Q: What is the target, and what is the starting binder?

A: The target is a DUF1579 domain-containing protein from Agarivorans, possibly just one domain of it: MKLSILLLPFLLTSGLLHAQDAINLDSLIGLWGSSEDQGQSIWGYDQYNADGTINSWGTFPDSIADFRIDGRYEISGELGTTICLTISRTSHPEILPVGTQWCDQIISISEDEFVYQDPDGEQHVLYRQKVGEAYY

The binder is a nanobody, numbered sequentially along its chain: QVQLQESGGGLVQAGGSLRLSCAASGTISSIYIMGWYRQAPGKQREWVAGINNGGNAGYADFVKGRFTISRDNAKNTVFLQMNSLKPEDTAVYYCNRNFGPSFGGLSPWGKGTQVTVSS

Predicted starting complex, target first:
Amino acid sequence: MKLSILLLPFLLTSGLLHAQDAINLDSLIGLWGSSEDQGQSIWGYDQYNADGTINSWGTFPDSIADFRIDGRYEISGELGTTICLTISRTSHPEILPVGTQWCDQIISISEDEFVYQDPDGEQHVLYRQKVGEAYY
Amino acid sequence: QVQLQESGGGLVQAGGSLRLSCAASGTISSIYIMGWYRQAPGKQREWVAGINNGGNAGYADFVKGRFTISRDNAKNTVFLQMNSLKPEDTAVYYCNRNFGPSFGGLSPWGKGTQVTVSS
């Protein structure tokens, strides 16, 4: 039996057939915040840069800078949904040394939210911040 | 989603010791960093200690030399041995995973376990 019908689902429901849309790397670029109250207060920041670097900083859970972490990110996978981070500089080298790497799955990126899933299956939401709202 | 449950808190006199436990509902061996945090009344939650999956540990300055973090991946449990306790260590203690927002993120917080150190 021929599978001629395969093209119809892709033409009609391509966005509905995926758990997530294809990821536009440009949508990732910018400043993102972690929050315990849906973006109302931010305890940590990630700056994704167009040159493939990331800067991460913040306090647990307030305004005192307890960590600063720099790294590089790479996006891969068939749909461009795997994001891997490698640390290049760390304020906590004993537990998070330079060269530490892990990969997450991007679930969605919108104007307001970046949702990803870690290797243990936990989903996390980051909230887009305005440029200049926080400084590294 | 891994659920975390803290236990082992209690009332202790200054100079005493307590051992806290953090039981996970699932496997923690793949979680790169496990950590302990604390929050005193009217204060912000603060990081206390962390341990990576290689067994290397880090501590906040205010607990160095007094507290020891460990993990038993076979039992899906993280521990905090607290020695030489001071009244300023009085807080609700929480465990969580990972360390910065872009490198794994945090899980939802548990109820914590109360530690009260009397002078």
């Amino acid at each position: 039996m021929k599978l001629s019908i395969l093209l119809l689902p892709f033409l009609l429901t391509s966005g509905l057939l995926h758990a997530q849309d294809a990821i536009n790397l440009d949508s990732l670029i910018g400043l993102w915040g972690s929050s315990e109250d849906q973006g109302q207060s931010i305890w940590g920041y990630d700056q994704y840069n167009a040159d493939g670097t990331i800067n991460s900083w913040g306090t647990f859970p307030d305004s005192i800078a307890d960590f600063r972490i720099d790294g590089r990110y790479e996006i891969s996978g068939e749909l461009g949904t795997t994001i891997c981070l490698t640390i290049s500089r760390t304020s906590h080298p004993e537990i998070l040394p330079v060269g530490t790497q892990w990969c997450d799955q991007i679930i969605s990126i919108s104007e307001d939210e970046f949702v990803y899933q870690d290797p243990d299956g936990e989903q996390h939401v980051l909230y887009r911040q305005k440029v200049g709202e926080a400084y590294y | 989603q891994v659920q975390l449950q803290e236990s082992g808190g209690g009332l202790v006199q200054a100079g005493g010791s307590l051992r806290l436990s953090c039981a996970a509902s699932g496997t923690i061996s793949s979680i790169y960093i496990m950590g302990w945090y604390r929050q005193a009344p009217g204060k912000q939650r603060e990081w206390v200690a962390g341990i990576n999956n290689g067994g290397n540990a880090g501590y906040a300055d205010f607990v160095k030399g007094r507290f020891t973090i460990s993990r038993d991946n076979a039992k899906n449990t993280v521990f905090l041995q607290m020695n030489s306790l001071k009244p300023e260590d009085t807080a609700v203690y929480y465990c969580n995973r990972n360390f910065g927002p872009s490198f794994g993120g945090l899980s939802p917080w548990g109820k914590g376990t109360q530690v009260t150190v009397s002078s």

Every structure and binding effect discussed here is inferred by computation, not observed.

Q: What is the site like?

A: The target's strands present hydrophobic residues such as W43, I69, L85 and W102 among acids such as D46 and D118. Its loops add F60, I95 and D120. The binder covers this surface mainly with CDR3, helped by CDR1, CDR2 and the framework.

Q: The binder's N52, in CDR2, packs against the target's I95 and hydrogen-bonds to its backbone. How is N52S predicted to alter recognition?

A: Predicted recognition worsens. Serine only grazes that isoleucine, probably being too short to replace the amide's hydrogen bond.

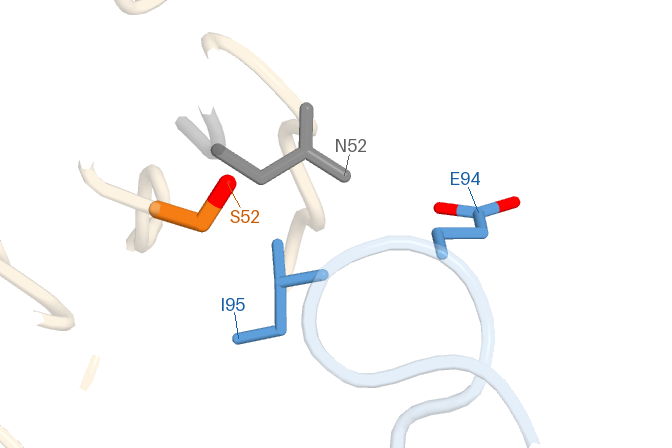
N52S beside the target's E94 and I95, with the old side chain gray, the new one orange and target residues blue. These views use one predicted model apiece and draw its polar contacts as dashes; some don't hold up in repeat predictions, and the text doesn't count them.

Q: In CDR3, P101 lies against the target's W43, D46 and F67, F103 against its I69, L85, I87 and W102, and P108 near its E122. Should N52M, P101K, F103I and P108K together bind worse than the best design so far?

A: Yes, far worse, with no reliable pose predicted. Losing the N52 hydrogen bond and putting a charge near aromatic rings may both cost something, but the changes cannot be separated.

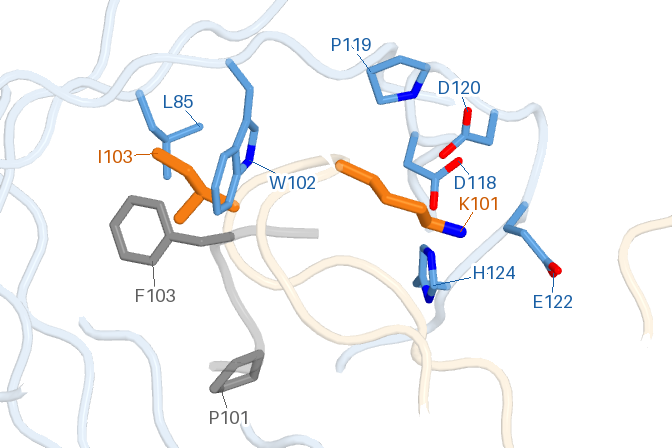
P101K and F103I laid onto the earlier pose, with the target's L85, W102 and D118.

Q: Y32, in CDR1, rests on the target's L96, T100 and W102. Is Y32W likely to hurt the interaction?

A: Yes, it is predicted to hurt. Tryptophan finds no lasting contact, suggesting that the larger ring does not fit where tyrosine does.

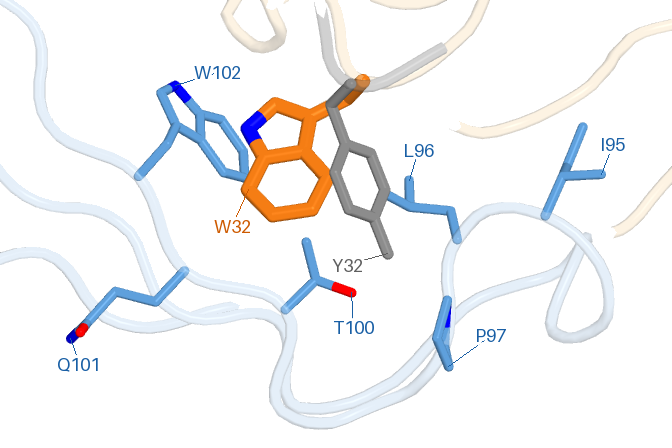
Y32W near the target's L96, T100 and W102.

Q: In CDR3, S102 hydrogen-bonds to the target's D46, and S107 to its E122. Is a variant with S102N and S107V expected to bind less well?

A: No, about as well, so the starting design stays. The pose shifts: asparagine makes a backbone hydrogen bond to the target's Y116, and valine packs against its E122. New contacts apparently offset those lost.

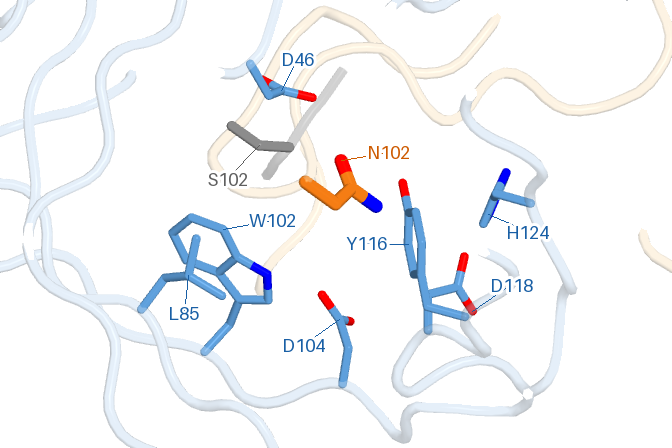
S102N near the target's D46 and Y116.

Q: N56, in CDR2, skims the target's E94 and I95, while R97, in CDR3, forms salt bridges with its D118 and D120. Do N56D, R97Y, F103Y and S107N together improve or worsen predicted binding?

A: They worsen it greatly, and the model settles on no pose. Removing a positive charge and adding a negative one plausibly suits this acidic surface poorly, though no single change can be blamed.

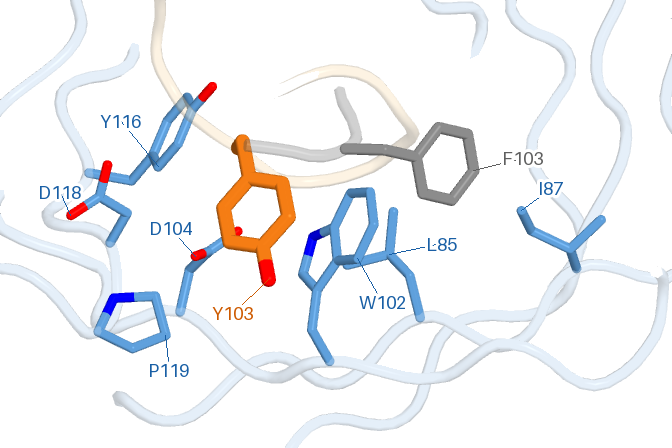
F103Y laid onto the earlier pose, with the target's L85, I87 and W102.

Q: Is a variant with N56W, S102L, F103L and P108V, all at positions already described, predicted to bind more strongly?

A: No, it appears far weaker, again without a trustworthy pose. Leucine cannot make serine's side-chain hydrogen bond to the target's D46, but there are no dependable contacts to explain the result.

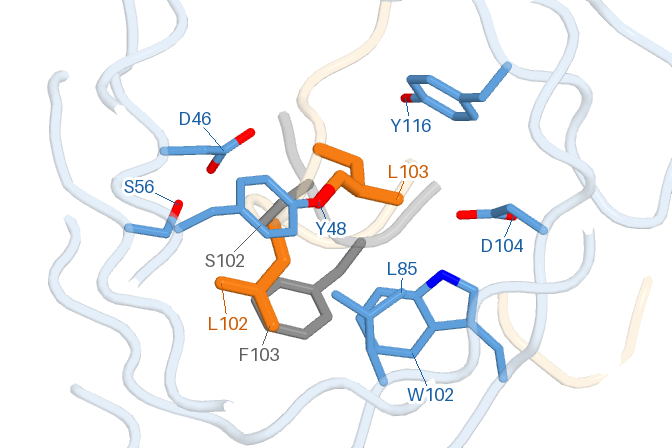
S102L and F103L near the target's D46, L85 and W102.

Q: I33, in CDR1, packs against the target's I95 and L96. How are I33V and S102G together expected to alter recognition?

A: Recognition worsens in the model, and the pose moves. Valine reaches only the target's I95, and glycine makes neither hydrogen bond to its D46. Trimming both side chains probably loosens the fit.

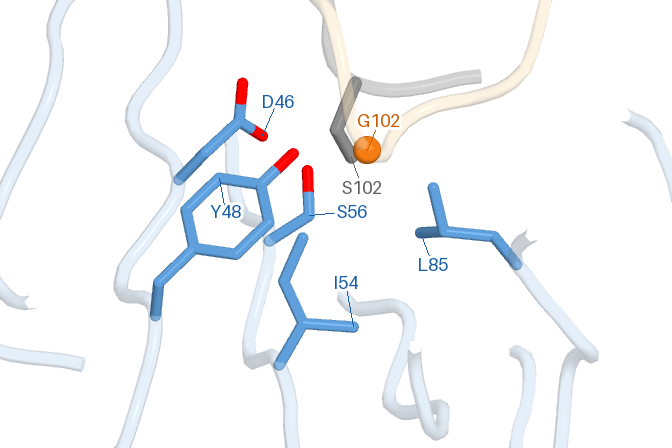
S102G near the target's D46, Y48 and I54.

Q: G50, in CDR2, just brushes the target's I95. Should G50D bind worse than the best design so far?

A: Yes, the prediction is far worse. Aspartate gains no firm contact, the pose shifts, and the binder's W47 leaves the target's H92 and I95. This spot probably has little room for a side chain, especially a charged one.

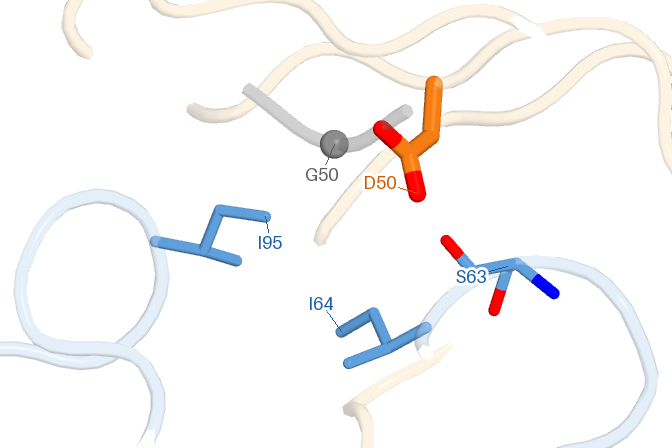
D50, from G50D, near the target's I64 and I95.

Q: In CDR3, N98 has no stable contact, and the backbone of G104 hydrogen-bonds to the target's H124. Are N98Y and G104L likely to hurt?

A: Yes, they likely hurt. Tyrosine reaches the target's F60, but the bond to its H124 disappears, as does one from the binder's P101 to the target's Y116. The loop may need glycine's flexibility at 104.

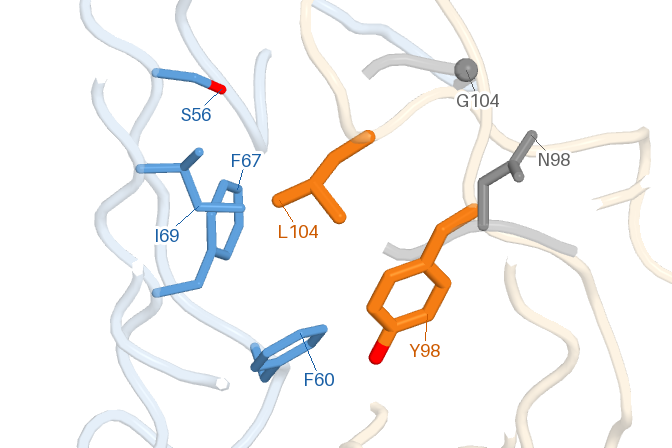
G104L and N98Y, with the old binder laid onto the new pose, near the target's F60 and F67.

Q: F99, in CDR3, packs against the target's F60, F67 and H92. Is a variant with N98F, F99R, P101A and F103G expected to bind less well?

A: No, it is predicted to bind better and becomes the best design so far. The pose shifts and CDR3 residues trade roles. F98 takes over the target's F60 and F67 and also meets its W43. A101 occupies the patch of target I69, L85 and W102 that F103 held, while the backbone of G103 hydrogen-bonds to the target's D46.

R99 lies along the target's W102 and Y116 and forms a salt bridge with its D104. The loop seems to keep both hydrophobic patches covered while gaining a charge pair, so credit belongs to the set.

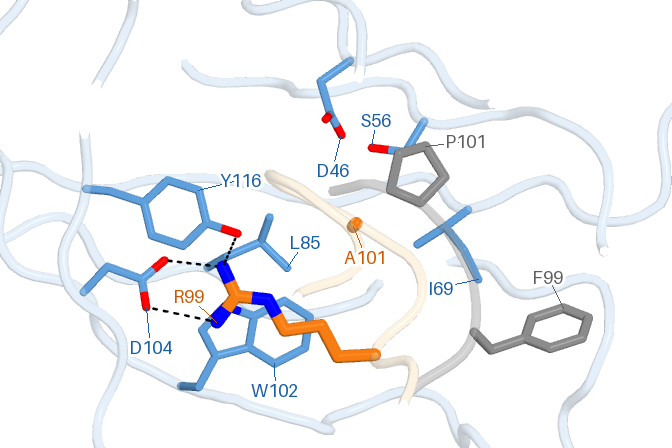
P101A and F99R, with the old binder laid onto the new pose, near the target's L85, W102, D104 and Y116.

Q: The backbone of S29, in CDR1, now hydrogen-bonds to the target's D120, and L106, in CDR3, touches its W43. Do S29H and L106T improve or worsen predicted binding?

A: They improve it, and both are carried forward. Histidine keeps the backbone bond and adds packing on the target's P119, while threonine settles against its P61. Either proline contact could contribute.

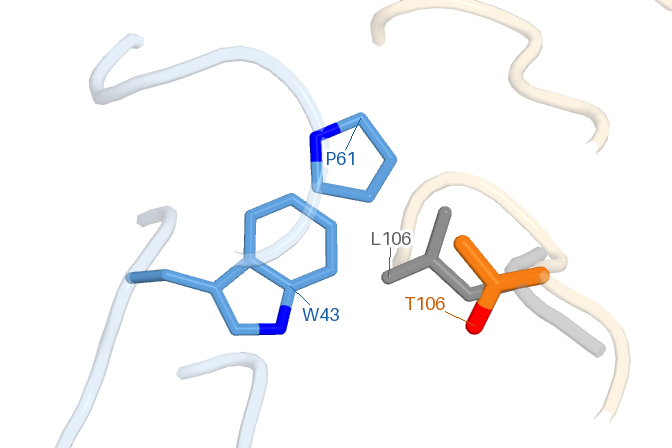
L106T near the target's W43 and P61.

Q: G58, in CDR2, makes only glancing contact with the target's I95. Is the G58A variant predicted to bind more strongly?

A: Yes, it appears stronger, and the change is kept. Alanine packs against that isoleucine, and the binder's W47 gains a backbone hydrogen bond with the target's I64. The added methyl probably fills a small hydrophobic gap.

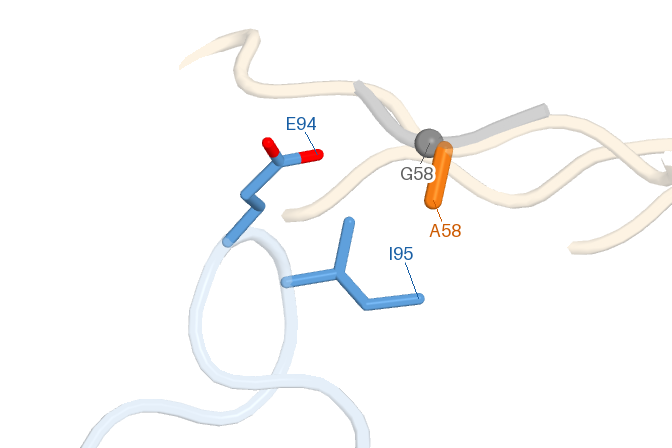
G58A beside the target's E94 and I95.

Q: I33 and A58 both touch the target's I95, S102 now bonds to its D46 and Y48, and G105, in CDR3, skims its Y116, D118 and H124. How are I33E, A58V, S102R and G105R predicted to alter recognition?

A: Predicted recognition worsens greatly. R102 forms a salt bridge with the target's D104, and R105 with its E36 and D62. However, E33 puts a charge against the target's I95 and loses its L96, and the binder's Y37 leaves the target's F60 and P61. The new charge pairs seem not to repay the disturbed packing.

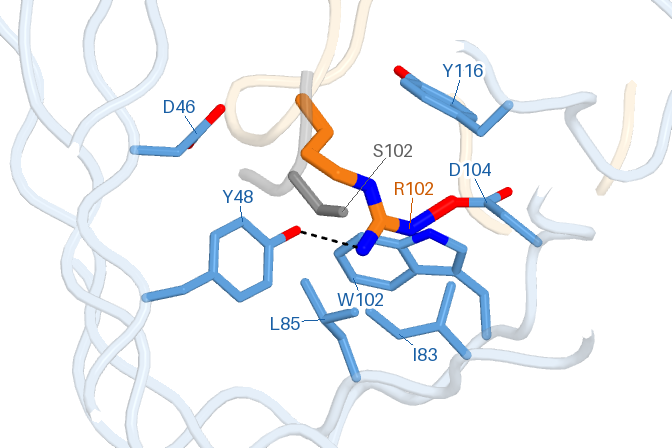
S102R among the target's D46, Y48, D104 and Y116.

Q: G50 and N56 still sit loosely by the target's I95. Should G50Q with N56H bind worse than the best design so far?

A: Yes, worse by prediction. Glutamine packs on that isoleucine and histidine stays loose, but the binder's W47 loses the target's F60. As with G50D, a side chain at 50 may displace this framework tryptophan.

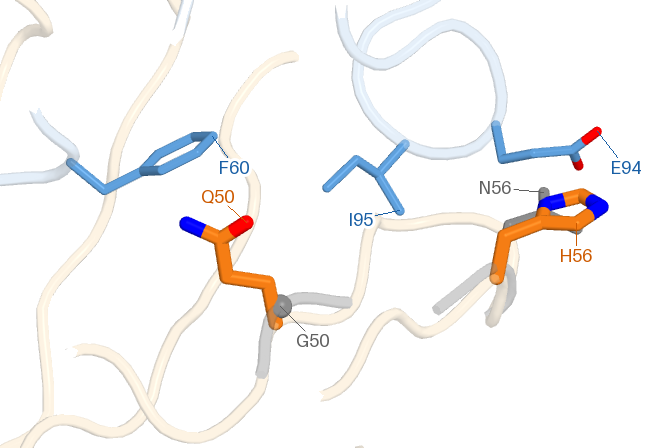
G50Q and N56H near the target's F60, E94 and I95.

Q: F98 covers the target's W43, F60, P61 and F67, and R99 pairs with its D104. Are F98N and R99F, which restore the starting residues, likely to hurt?

A: Yes, they are predicted to hurt badly. Asparagine hardly reaches the aromatic patch, and phenylalanine packs on the target's W102 and Y116 without a salt bridge. The rearranged loop appears to depend on one or both of the replaced residues.

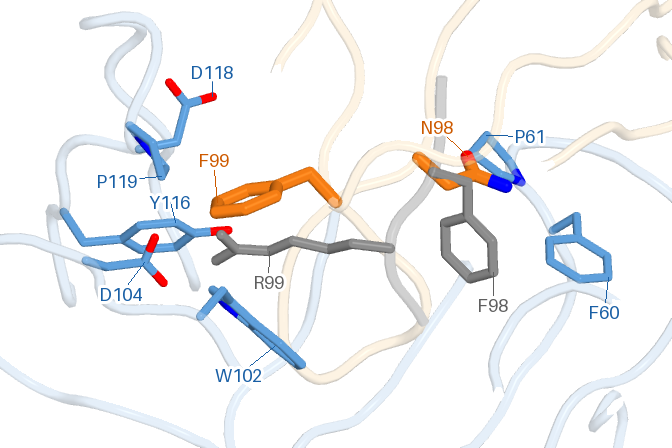
R99F and F98N near the target's F60, W102, D104 and Y116.

Q: H29 holds the target's P119 and D120. Is the H29F variant expected to bind less well?

A: Yes, less well. Phenylalanine keeps no steady contact. The binder's T27 and I28 take over those partners, but its I31 loses the target's W102 and its Y32 the bond to the target's D118. A purely hydrophobic ring seems to reposition CDR1.

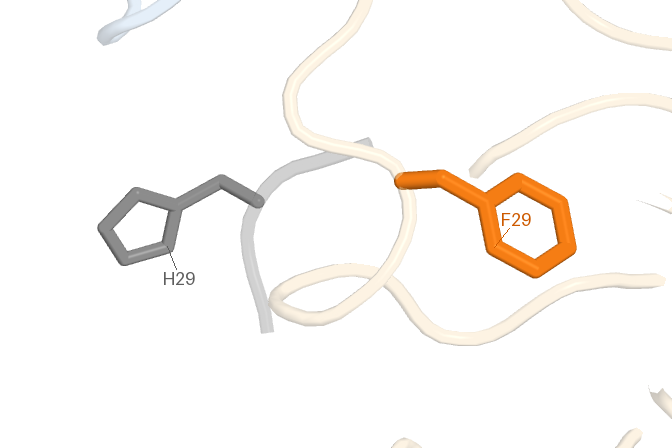
H29F, with the old binder laid onto the new pose and no target residue close enough to draw.

Q: Returning to F98 on the aromatic patch and R99 at the salt bridge, do F98L and R99F improve or worsen predicted binding?

A: They worsen it greatly. Leucine contacts only the target's I64, and phenylalanine moves to its I69, L96 and W102. Hydrophobicity alone seems insufficient, though both variants that replace F98 also remove R99, leaving their shares unresolved.

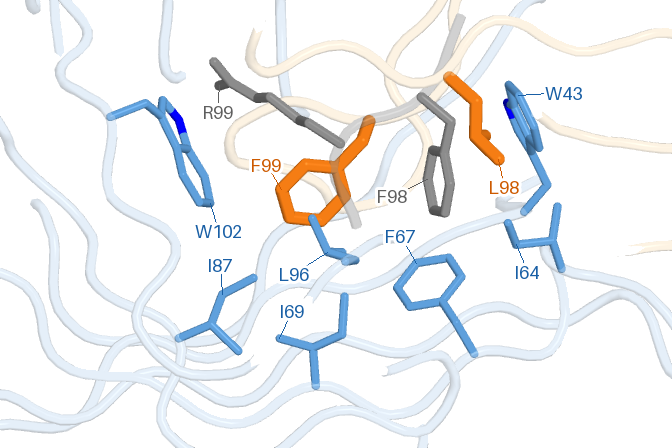
R99F and F98L near the target's I64, I69, L96 and W102.

Q: A101 packs against the target's I69, L85 and W102, and G105 lies lightly by its H124. Is a variant with A101Y and G105K predicted to bind more strongly?

A: No, it appears weaker. Tyrosine additionally touches the target's D46 and I54, and the lysine backbone bonds to its H124, but framework contacts with the target's P61, S63 and I64 are lost. Extra bulk in CDR3 may push the framework off that loop.

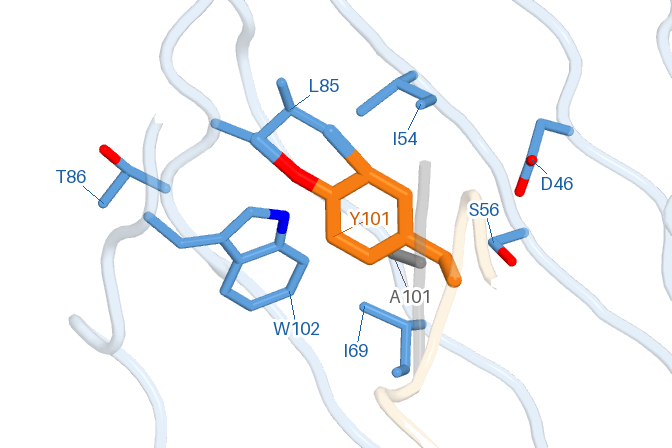
A101Y among the target's D46, I54, I69, L85 and W102.

Q: Which design is best overall?

A: The one carrying S29H, G58A, N98F, F99R, P101A, F103G and L106T. It has a confidently modelled interface and is predicted to bind far better than the starting design: QVQLQESGGGLVQAGGSLRLSCAASGTIHSIYIMGWYRQAPGKQREWVAGINNGGNAAYADFVKGRFTISRDNAKNTVFLQMNSLKPEDTAVYYCNRFRGASGGGTSPWGKGTQVTVSS

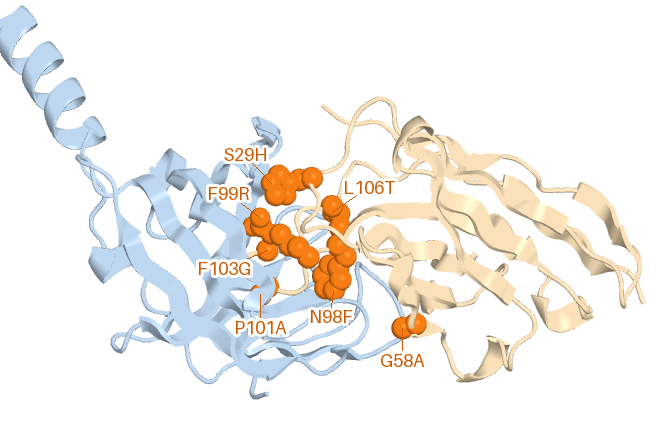
The final complex, with the target pale blue, the binder pale orange and side chains that differ from the start as orange spheres.

Q: What does this target want from a binder?

A: The predictions favor a CDR3 with phenylalanine at 98 on the target's W43, F60 and F67, arginine at 97 facing its D118, D120 and E122, and arginine at 99 facing its D104. Small residues follow: alanine at 101 for the hydrophobic patch, then serine and glycine for hydrogen bonds to the target's D46.

Around that core, they favor histidine at 29 and threonine at 106 against the target's prolines, tyrosine at 32, and I33, N52 and A58 around the target's I95. The binder's framework residues Y37, R45 and W47 should stay against the target loop from F60 to A65.

They disfavor side chains at 50, a larger ring at 32, phenylalanine at 29, and replacing F98 and R99 together. Added bulk or charge in CDR3 is also unpromising when it costs existing packing, although that evidence comes from combined changes.